# Reading a nanobody interface on MazF, one side chain at a time

A lysine, long, flexible and positively charged, sits near the middle of the surface studied here, on a strand that follows a short helical turn. Around it lie other charged residues and a few hydrophobic ones. The target is a Patescibacteria group protein annotated as a transcriptional modulator of MazE/toxin, MazF, and the sequence used may represent one domain of it. The binder is a nanobody (VHH) of 125 residues.

Target sequence: MFYKIILIDFAFAESNNSKLRPALTLTKPSKQFGDLIVAAITSNILRKPQPGDVRIEKDDQDFVKTGLKTSSIIRLNKLVTIHVSRVKNELGVLPQKYHMNIHKGIKAVLSLS

Starting nanobody: EVQLVESGGGLVQPGGSLRLSCAASGFTVSTYRMAWFRQAPGKEREGVSGIVISLEYTYYADSVKGRFTISSDNAKNTVYLQMNSLRPEDTAVYYCARFGLDGGVIGLFGGFEYWGKGTLVTVSS

Predicted structure:
């Protein structure tokens, strides 16, 4: 799985409301069309838990590898397809310890066995 | 501070090749979208090729596709443009750029904020 943490522009359709957000890449961009699937990341750790939430704690020893500023939640029930032109830069990578949680969360959210 | 220094330009005959280098300092190229632009005399600057190193994605202007290849050497913090099958219309000053603006700029060649001083490529018989 291709798990990078990137900054992307989600508010592209609204000209005055550009908003950069972290996201987890789930695919590489397609070579033909340049699109990729990402999962939203939020720093709102007090939100109501949802199926597919994967929490990343800032005091984890590998947290610095993420490039995130604070504890965050990867929202696997919030997947979007974006064009690579919406990618500003890479923040970091998802530490290996979370990879199984991502696999399990995607299966749960998509009702896979 | 962000700096971009291009090199490798020069005079070459049609059909020839050149390799341009862009040495970056003040940031890590592998974490940003990087691109090459060019400007011929009396013309507007145009995008040539871009790379999103972290996502292993490259893209090209139609006029150079199949002839030019963008690449990077992350250990040297450097981006390259290999230019093959050069034509007189490729004559221009070539600039290396790093993406830096917010998402208010549309397209693969919009939003580049940091620029080098350029390197001249002349394709002539």
């Amino acid at each position: 799985m291709f798990y990078k943490i990137i900054l992307i522009d989600f508010a592209f359709a609204e000209s005055n409301n550009s908003k950069l957000r972290p996201a987890l890449t789930l695919t590489k961009p397609s070579k033909q069309f340049g699109d990729l699937i990402v999962a939203a990341i939020t720093s709102n750790i007090l939100r109501k838990p949802q199926p597919g939430d994967v929490r990343i704690e800032k005091d984890d020893q590998d947290f610095v590898k993420t490039g995130l500023k604070t504890s965050s939640i990867i929202r696997l029930n919030k997947l979007v397809t974006i064009h690579v032109s919406r990618v500003k830069n890479e923040l970091g990578v998802l530490p290996q310890k979370y990879h199984m949680n991502i696999h399990k969360g995607i299966k749960a959210v998509l009702s896979l066995s | 501070e962000v700096q971009l220094v291009e090199s490798g330009g020069g005079l070459v005959q049609p059909g020839g090749s050149l390799r341009l280098s862009c040495a970056a300092s003040g940031f890590t190229v592998s974490t940003y979208r990087m691109a090459w632009f060019r400007q011929a005399p009396g013309k507007e600057r145009e995008g040539v090729s871009g790379i999103v190193i972290s996502l292993e994605y490259t893209y090209y202007a139609d006029s150079v596709k199949g002839r030019f290849t963008i690449s990077s050497d992350n250990a040297k913090n450097t981006v390259y443009l290999q230019m093959n099958s050069l034509r007189p219309e490729d004559t221009a000053v070539y600039y290396c750029a790093r993406f830096g603006l917010d998402g208010g700029v549309i397209g693969l060649f919009g939003g580049f904020e940091y620029w080098g001083k350029g390197t001249l490529v002349t394709v002539s018989s």

All structures and changes in binding described here are computed predictions, not measurements. Residues are numbered sequentially along each chain, not by an antibody scheme.

In the starting model, the binder's CDR1 lies against target Ser85, Asn89 and Glu90. CDR2 covers a patch that includes target Phe2, Pro29, Val84 and Val87, and forms a salt bridge from binder Glu56 to target Lys28. CDR3 reaches target His83, Ser85 and the central lysine, Lys88. Each variant is built on, and compared with, the baseline: the best design up to that point.

## 1. G103K

The predicted effect of G103K on affinity is detrimental. Binder Gly103, in CDR3, only grazes target Asp9. A lysine might seem a natural partner for that carboxylate, but the variant yields no reliable bound structure, so there is no evidence of a salt bridge. Glycine permits backbone angles that other residues resist, and the loop may need that freedom. The starting design remains the baseline.

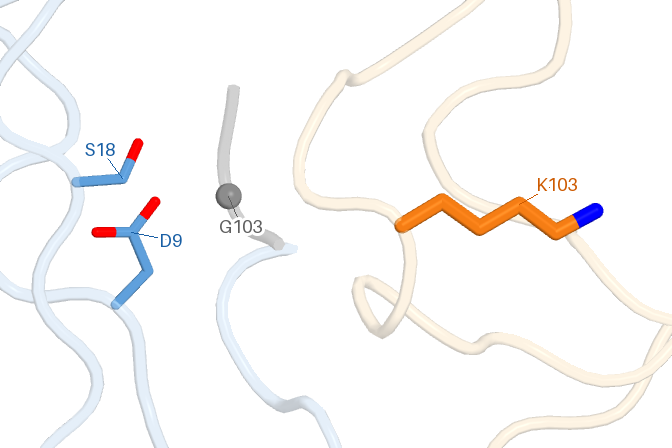
G103K overlaid on the earlier pose near target Asp9 and Ser18, with the old side chain in gray, the new one in orange and target residues in blue. Throughout, dashed lines are the polar contacts of just the one model drawn; some don't hold up in repeat predictions, and the text doesn't count them.

## 2. S54D

S54D is predicted to strongly disfavor complex formation. Binder Ser54, in CDR2, makes a backbone hydrogen bond to target Lys4 and rests against target Glu90. With aspartate, the model cannot place the binder with confidence. A plausible inference is that a site flanked by both charges suits a small neutral residue: any attraction to Lys4 comes with repulsion from Glu90 and the cost of stripping water from a carboxylate. Ser54 stays.

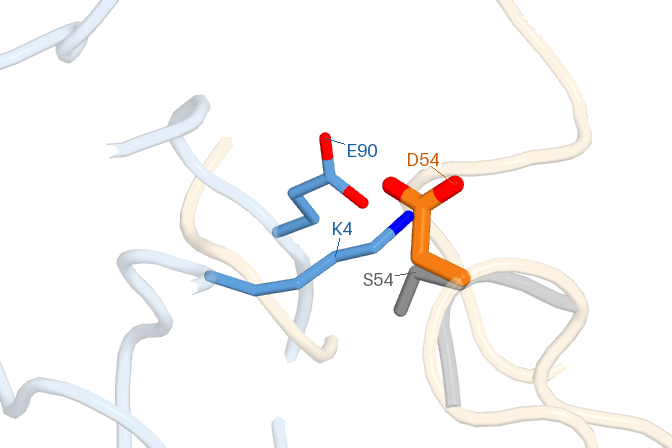
S54D overlaid on the earlier pose, with target Lys4 and Glu90.

## 3. L108V

Where L108V is made, the binder's predicted affinity slips. Leu108, in CDR3, lies against target His83 and Ser85, and the valine variant has no dependable pose. Valine is also hydrophobic, but it is shorter and branches right next to the backbone, so it may fail to reach the surface that leucine covers. Leucine is retained.

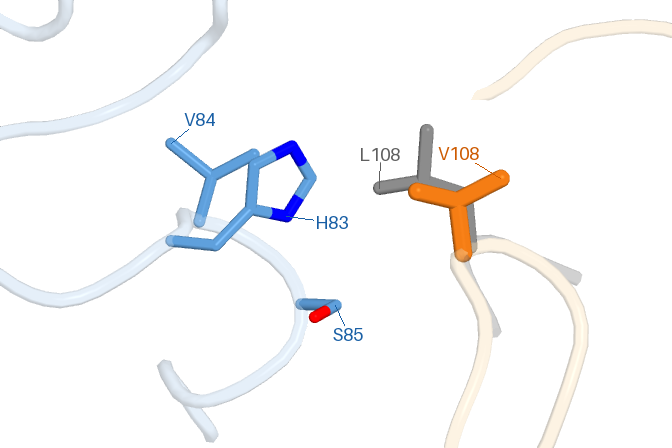
L108V beside target His83, Val84 and Ser85.

## 4. Y57F

The Y57F mutant is classified as affinity-neutral in the prediction. Binder Tyr57, in CDR2, packs against target Pro29, Gly34 and Val84, and phenylalanine keeps all of these contacts. The mutation removes only the hydroxyl group, which suggests that the ring does the work on this largely nonpolar patch. With nothing gained, the baseline keeps tyrosine.

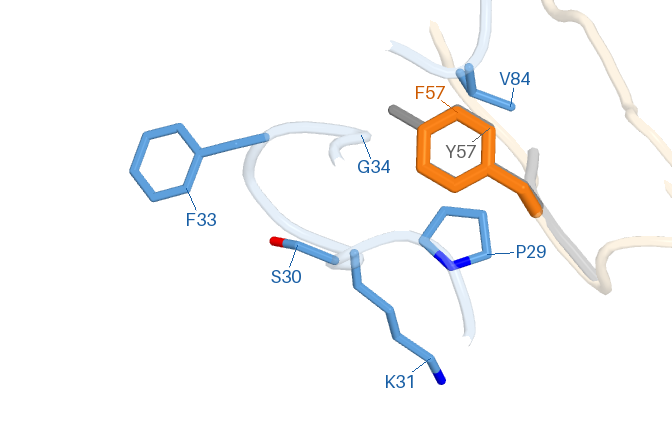
Y57F with target Pro29, Ser30, Lys31, Phe33, Gly34 and Val84.

## 5. R33A

R33A probably impairs binding, and the computed loss is large. Binder Arg33, in CDR1, lies against target Ser85 and hydrogen-bonds to its backbone. Alanine has neither the reach nor the donor groups to do this, and no trustworthy complex emerges. Arginine needs no acidic partner to be useful, since backbone carbonyls also accept hydrogen bonds from its guanidinium group. The mutation is discarded.

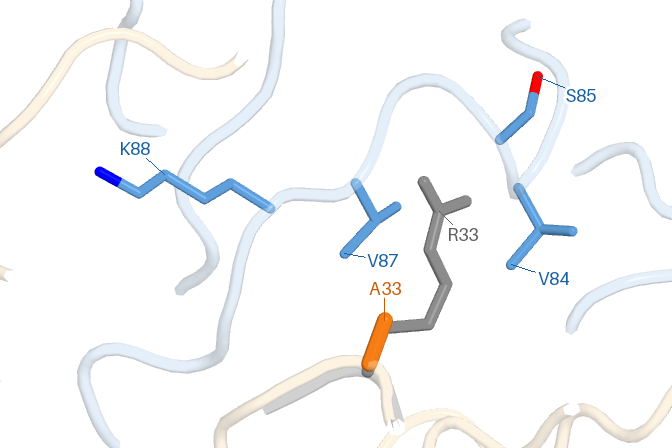
R33A overlaid on the earlier pose, with target Val84, Ser85, Val87 and Lys88.

## 6. F99N

The F99N variant is predicted to bind the target far better than the baseline. Binder Phe99, in CDR3, packs against target Lys88, whereas asparagine forms a hydrogen bond to the backbone of that residue. Further along the loop, binder Asp102 gains a backbone hydrogen bond to Lys88, and binder Gly104 gains one to target Asp9.

The likely explanation is that the small amide satisfies a polar group that the ring could only cover, while also letting CDR3 settle against the target. The effect of one mutation can thus spread along a loop. F99N enters the baseline.

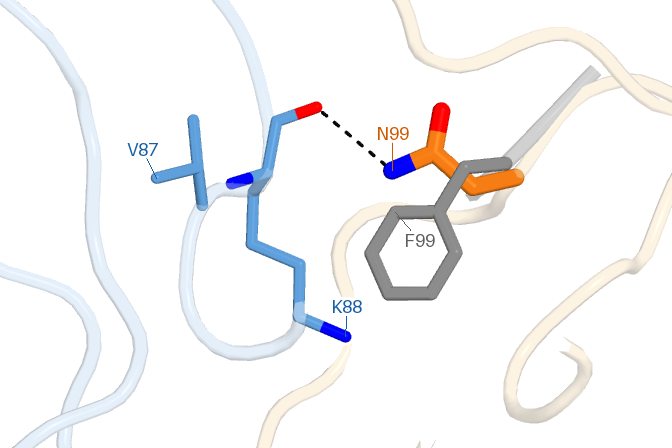
F99N next to target Val87 and Lys88.

## 7. G107F

The expected effect of G107F on affinity is strongly detrimental. Binder Gly107, in CDR3, makes only glancing contact with target Ser85, and phenylalanine does no more despite its size. The contacts do not explain so large a loss. The loop may depend on glycine for its shape, or may have no good place for a ring. Gly107 stays.

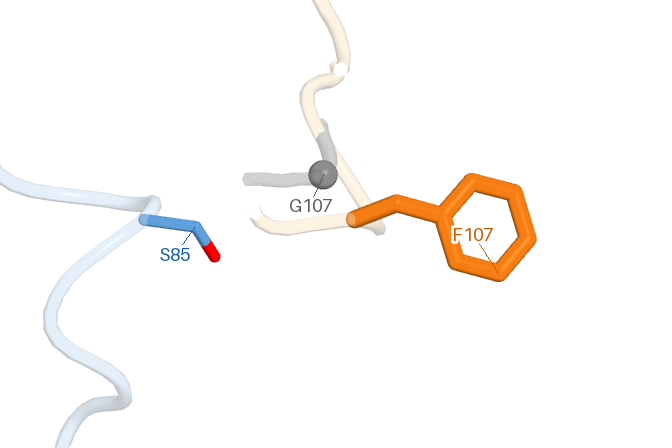
G107F near target Ser85.

## 8. Y32R

Y32R likely disfavors complex formation, according to the model. Binder Tyr32, in CDR1, rests on target Asn89. Arginine keeps that contact, but the neighboring binder residue, Arg33, loses its packing against target Ser85. A flexible, charged chain may support this part of CDR1 less well than a flat ring, and it brings positive charge close to both binder Arg33 and target Lys88. The baseline is unchanged.

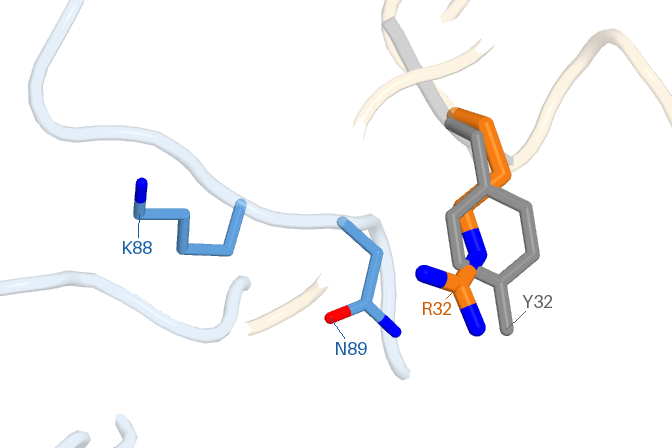
Y32R with target Lys88 and Asn89.

## 9. D102E

With D102E, the binder's modelled affinity climbs. Position 102, in CDR3, makes the same backbone hydrogen bond to target Lys88 before and after the mutation, and no salt bridge appears. The contacts therefore leave the gain unexplained. One possibility is that aspartate, whose short side chain often interacts with the nearby main chain, biases the loop toward a less suitable shape. D102E joins F99N in the baseline.

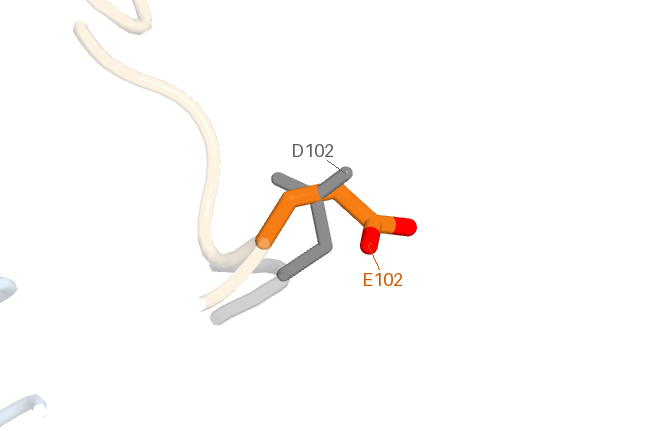
D102E, with no target residue close enough to be drawn.

## 10. E102I

E102I falls in the affinity-neutral class of predictions. Isoleucine preserves the backbone hydrogen bond from binder position 102 to target Lys88, although it has no charge and a very different shape. This argues against a charge interaction as the source of glutamate's advantage over aspartate. The position appears to meet the target through its main chain. Glu102 is kept.

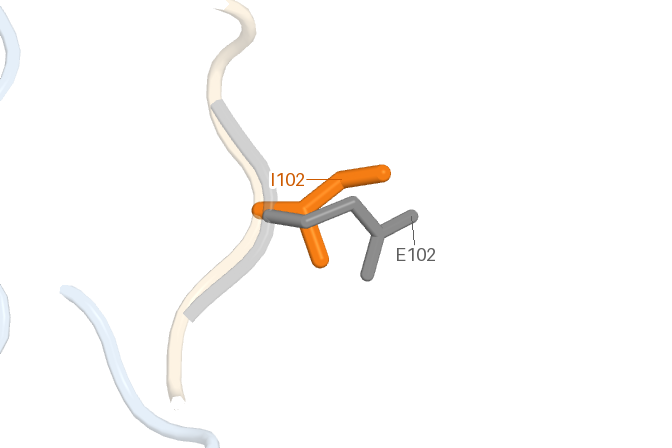
E102I, with no target residue within drawing range.

## 11. R33A on the F99N/D102E baseline

In this background, R33A is predicted to impair binding severely. Binder Arg33 here hydrogen-bonds to the backbone of target Val84 and packs against Ser85. Alanine loses both interactions and merely brushes target Lys88. Binder Val52 picks up contact with Val84, but this evidently does not compensate. Seeing a large loss in two backgrounds strengthens the inference that the arginine anchors the interface, even with CDR3 better attached. Arg33 stays.

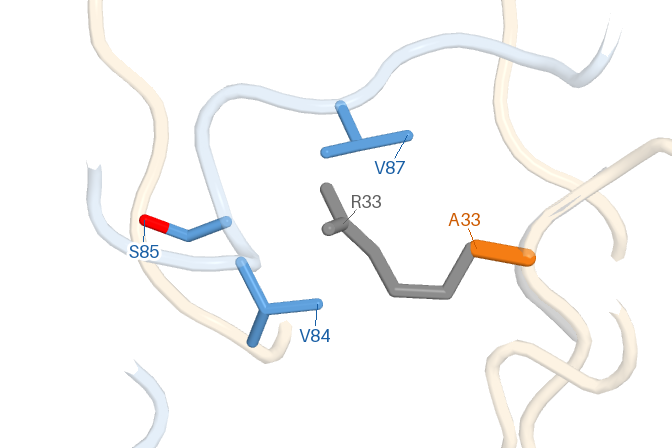
R33A with target Val84, Ser85 and Val87.

## 12. G104V

The G104V variant is expected to be a weaker binder than the baseline. Binder Gly104 makes a backbone hydrogen bond to target Asp9, which valine reduces to a faint contact. Binder Gly103 gains a backbone hydrogen bond to target Lys88, but Glu102 loses its own, and binder Arg33 loses its bond to the backbone of target Val84. The pattern suggests that the branched side chain shifts the loop and disturbs the surrounding network. Glycine is retained.

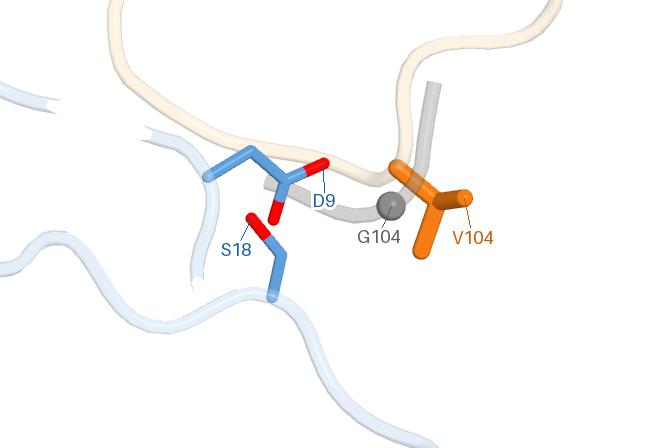
G104V near target Asp9 and Ser18.

## 13. Y57N

The computed effect of Y57N on affinity is strongly detrimental. The mutation removes the binder ring that covers target Pro29, Gly34 and Val84, and the resulting pose is too uncertain to interpret. Taken with Y57F, this suggests that the hydroxyl is dispensable but the broad aromatic face is not. Asparagine suits position 99, where it finds a backbone partner, yet here it is probably too small and too polar. Tyr57 stays.

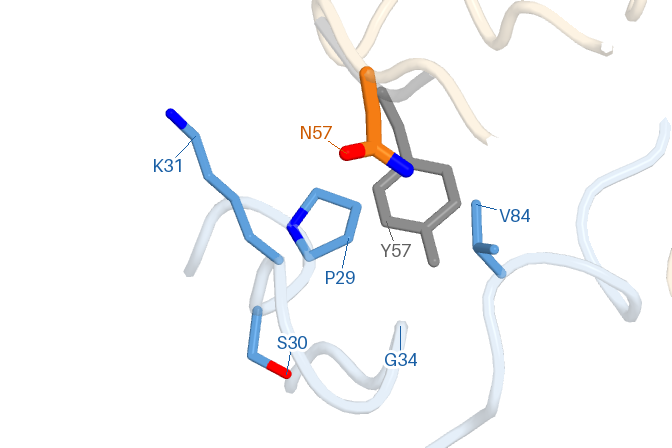
Y57N overlaid on the earlier pose, with target Pro29, Ser30, Lys31, Gly34 and Val84.

## 14. Y32W

Y32W is predicted to favor complex formation. Like tyrosine, tryptophan at binder position 32 packs against target Asn89, so the gain does not come from a new partner. The larger indole may cover the same surface more fully or hold CDR1 more firmly. Either reading fits the order seen at this position, with tryptophan ahead of tyrosine and arginine behind it. Y32W is carried forward.

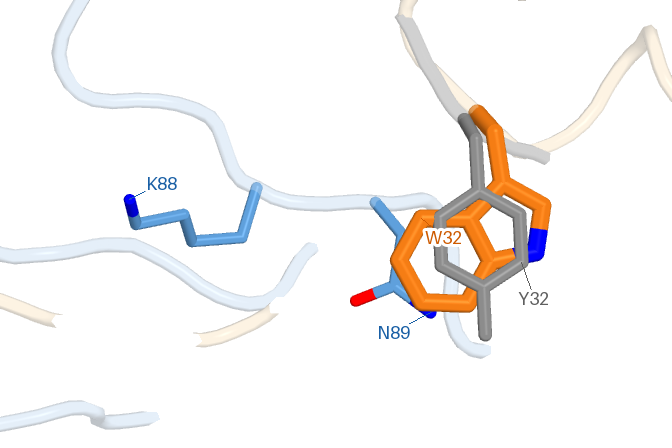
Y32W with target Lys88 and Asn89.

## 15. S54R

Once S54R is introduced, predicted affinity slips. Binder Arg54 forms a salt bridge with target Glu90 and packs against both Glu90 and Lys4, while binder Arg33 gains a hydrogen bond to the backbone of target Ser85. However, the backbone hydrogen bond that Ser54 made to Lys4 is gone, and the new positive charge sits close to that lysine. These costs appear to outweigh the added contacts. Aspartate and arginine each face a like charge here, and neutral serine remains in the baseline.

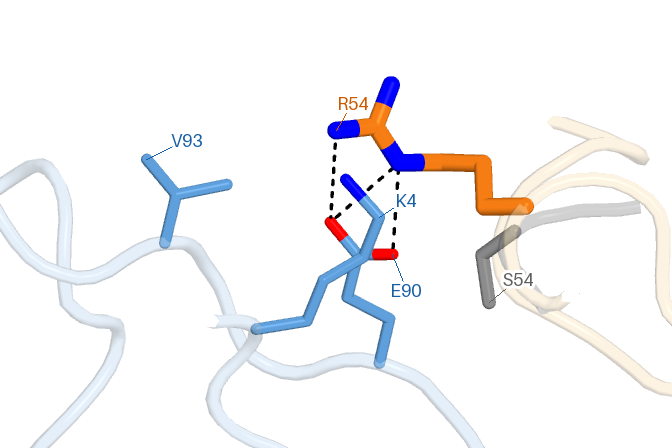
S54R with target Lys4, Glu90 and Val93.

## 16. L108M

The prediction classes L108M as affinity-neutral. Methionine at binder position 108 keeps leucine's contacts with target His83 and Ser85 and also reaches Val84. The extra contact brings no clear benefit, perhaps because a more flexible chain costs more to immobilize. Together with L108V, this points to a need for a hydrophobic side chain of sufficient length. Leu108 is kept.

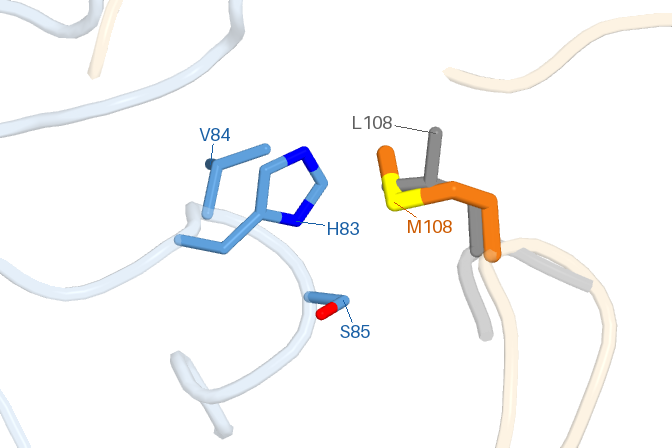
L108M beside target His83, Val84 and Ser85.

## 17. T31S

T31S makes no appreciable difference to modelled binding. Binder Thr31, in CDR1, forms a main-chain to main-chain hydrogen bond with target Glu90 and also packs against it. Serine, which lacks threonine's methyl group, loses the packing but keeps the bond, so the packing seems to contribute little. The baseline keeps threonine.

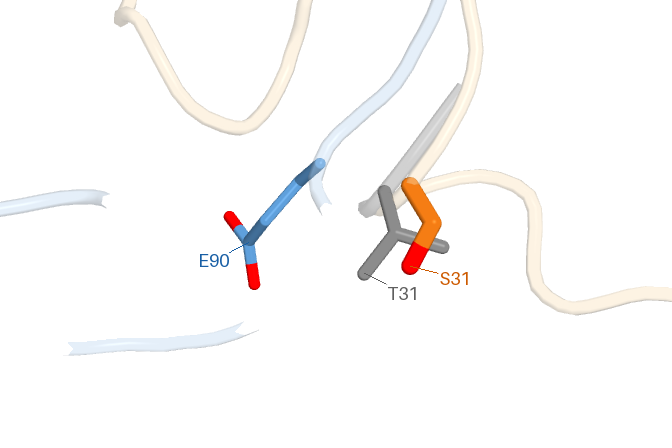
T31S next to target Glu90.

## 18. T31Y

The T31Y variant is predicted to bind about as well as the baseline. Tyrosine preserves both the main-chain hydrogen bond and the packing against target Glu90. Since small and large side chains perform alike at binder position 31, the backbone probably supplies the interaction that matters. Thr31 stays.

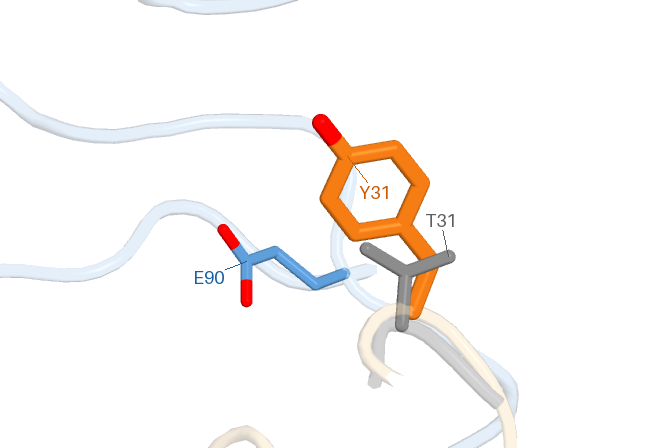
T31Y next to target Glu90.

## The resulting design

The best design overall is Y32W/F99N/D102E. It is predicted to bind far better than the starting nanobody, and its interface is modelled with confidence.

Final nanobody: EVQLVESGGGLVQPGGSLRLSCAASGFTVSTWRMAWFRQAPGKEREGVSGIVISLEYTYYADSVKGRFTISSDNAKNTVYLQMNSLRPEDTAVYYCARNGLEGGVIGLFGGFEYWGKGTLVTVSS

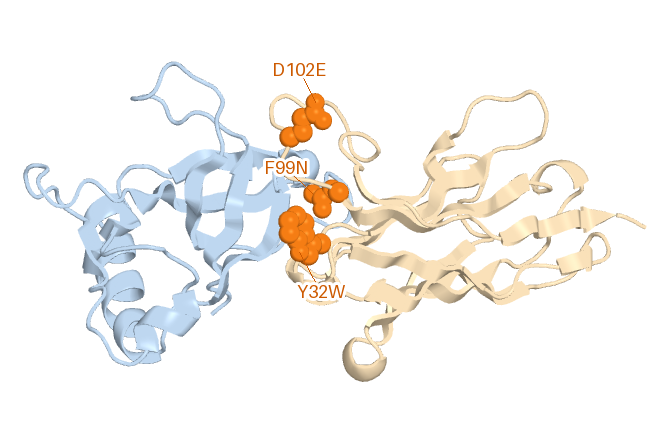
The final complex, with the target in pale blue, the binder in pale orange and the side chains that differ from the start as orange spheres.

## What this target wants from a binder

The predictions favor a binder that hydrogen-bonds to the target's exposed backbone between Val84 and Glu90. Binder position 33 calls for the reach and donor groups of arginine, which bonds to the backbone of target Val84 and Val87 in the final model. Position 99 does much better with a small amide directed at the backbone of target Lys88 than with phenylalanine. Positions 31 and 102 contribute through their main chains and tolerate varied side chains, although aspartate is less favorable at 102.

Around this polar core, the models favor an aromatic ring at binder position 57 over target Pro29, Gly34 and Val84, tryptophan at 32 against target Asn89, and leucine or methionine at 108 against target His83 and Ser85. Binder Leu55, on target Phe2, Pro29 and Val87, and binder Glu56, paired with target Lys28, are also part of the final interface, but their importance is untested.

The predictions disfavor trimming binder positions 33, 57 or 108 to short side chains, placing arginine at 32, and putting either charge at 54, where serine fits between target Lys4 and Glu90. They also favor leaving the CDR3 glycines at 103, 104 and 107 intact, since each larger residue tried there lowers the computed affinity.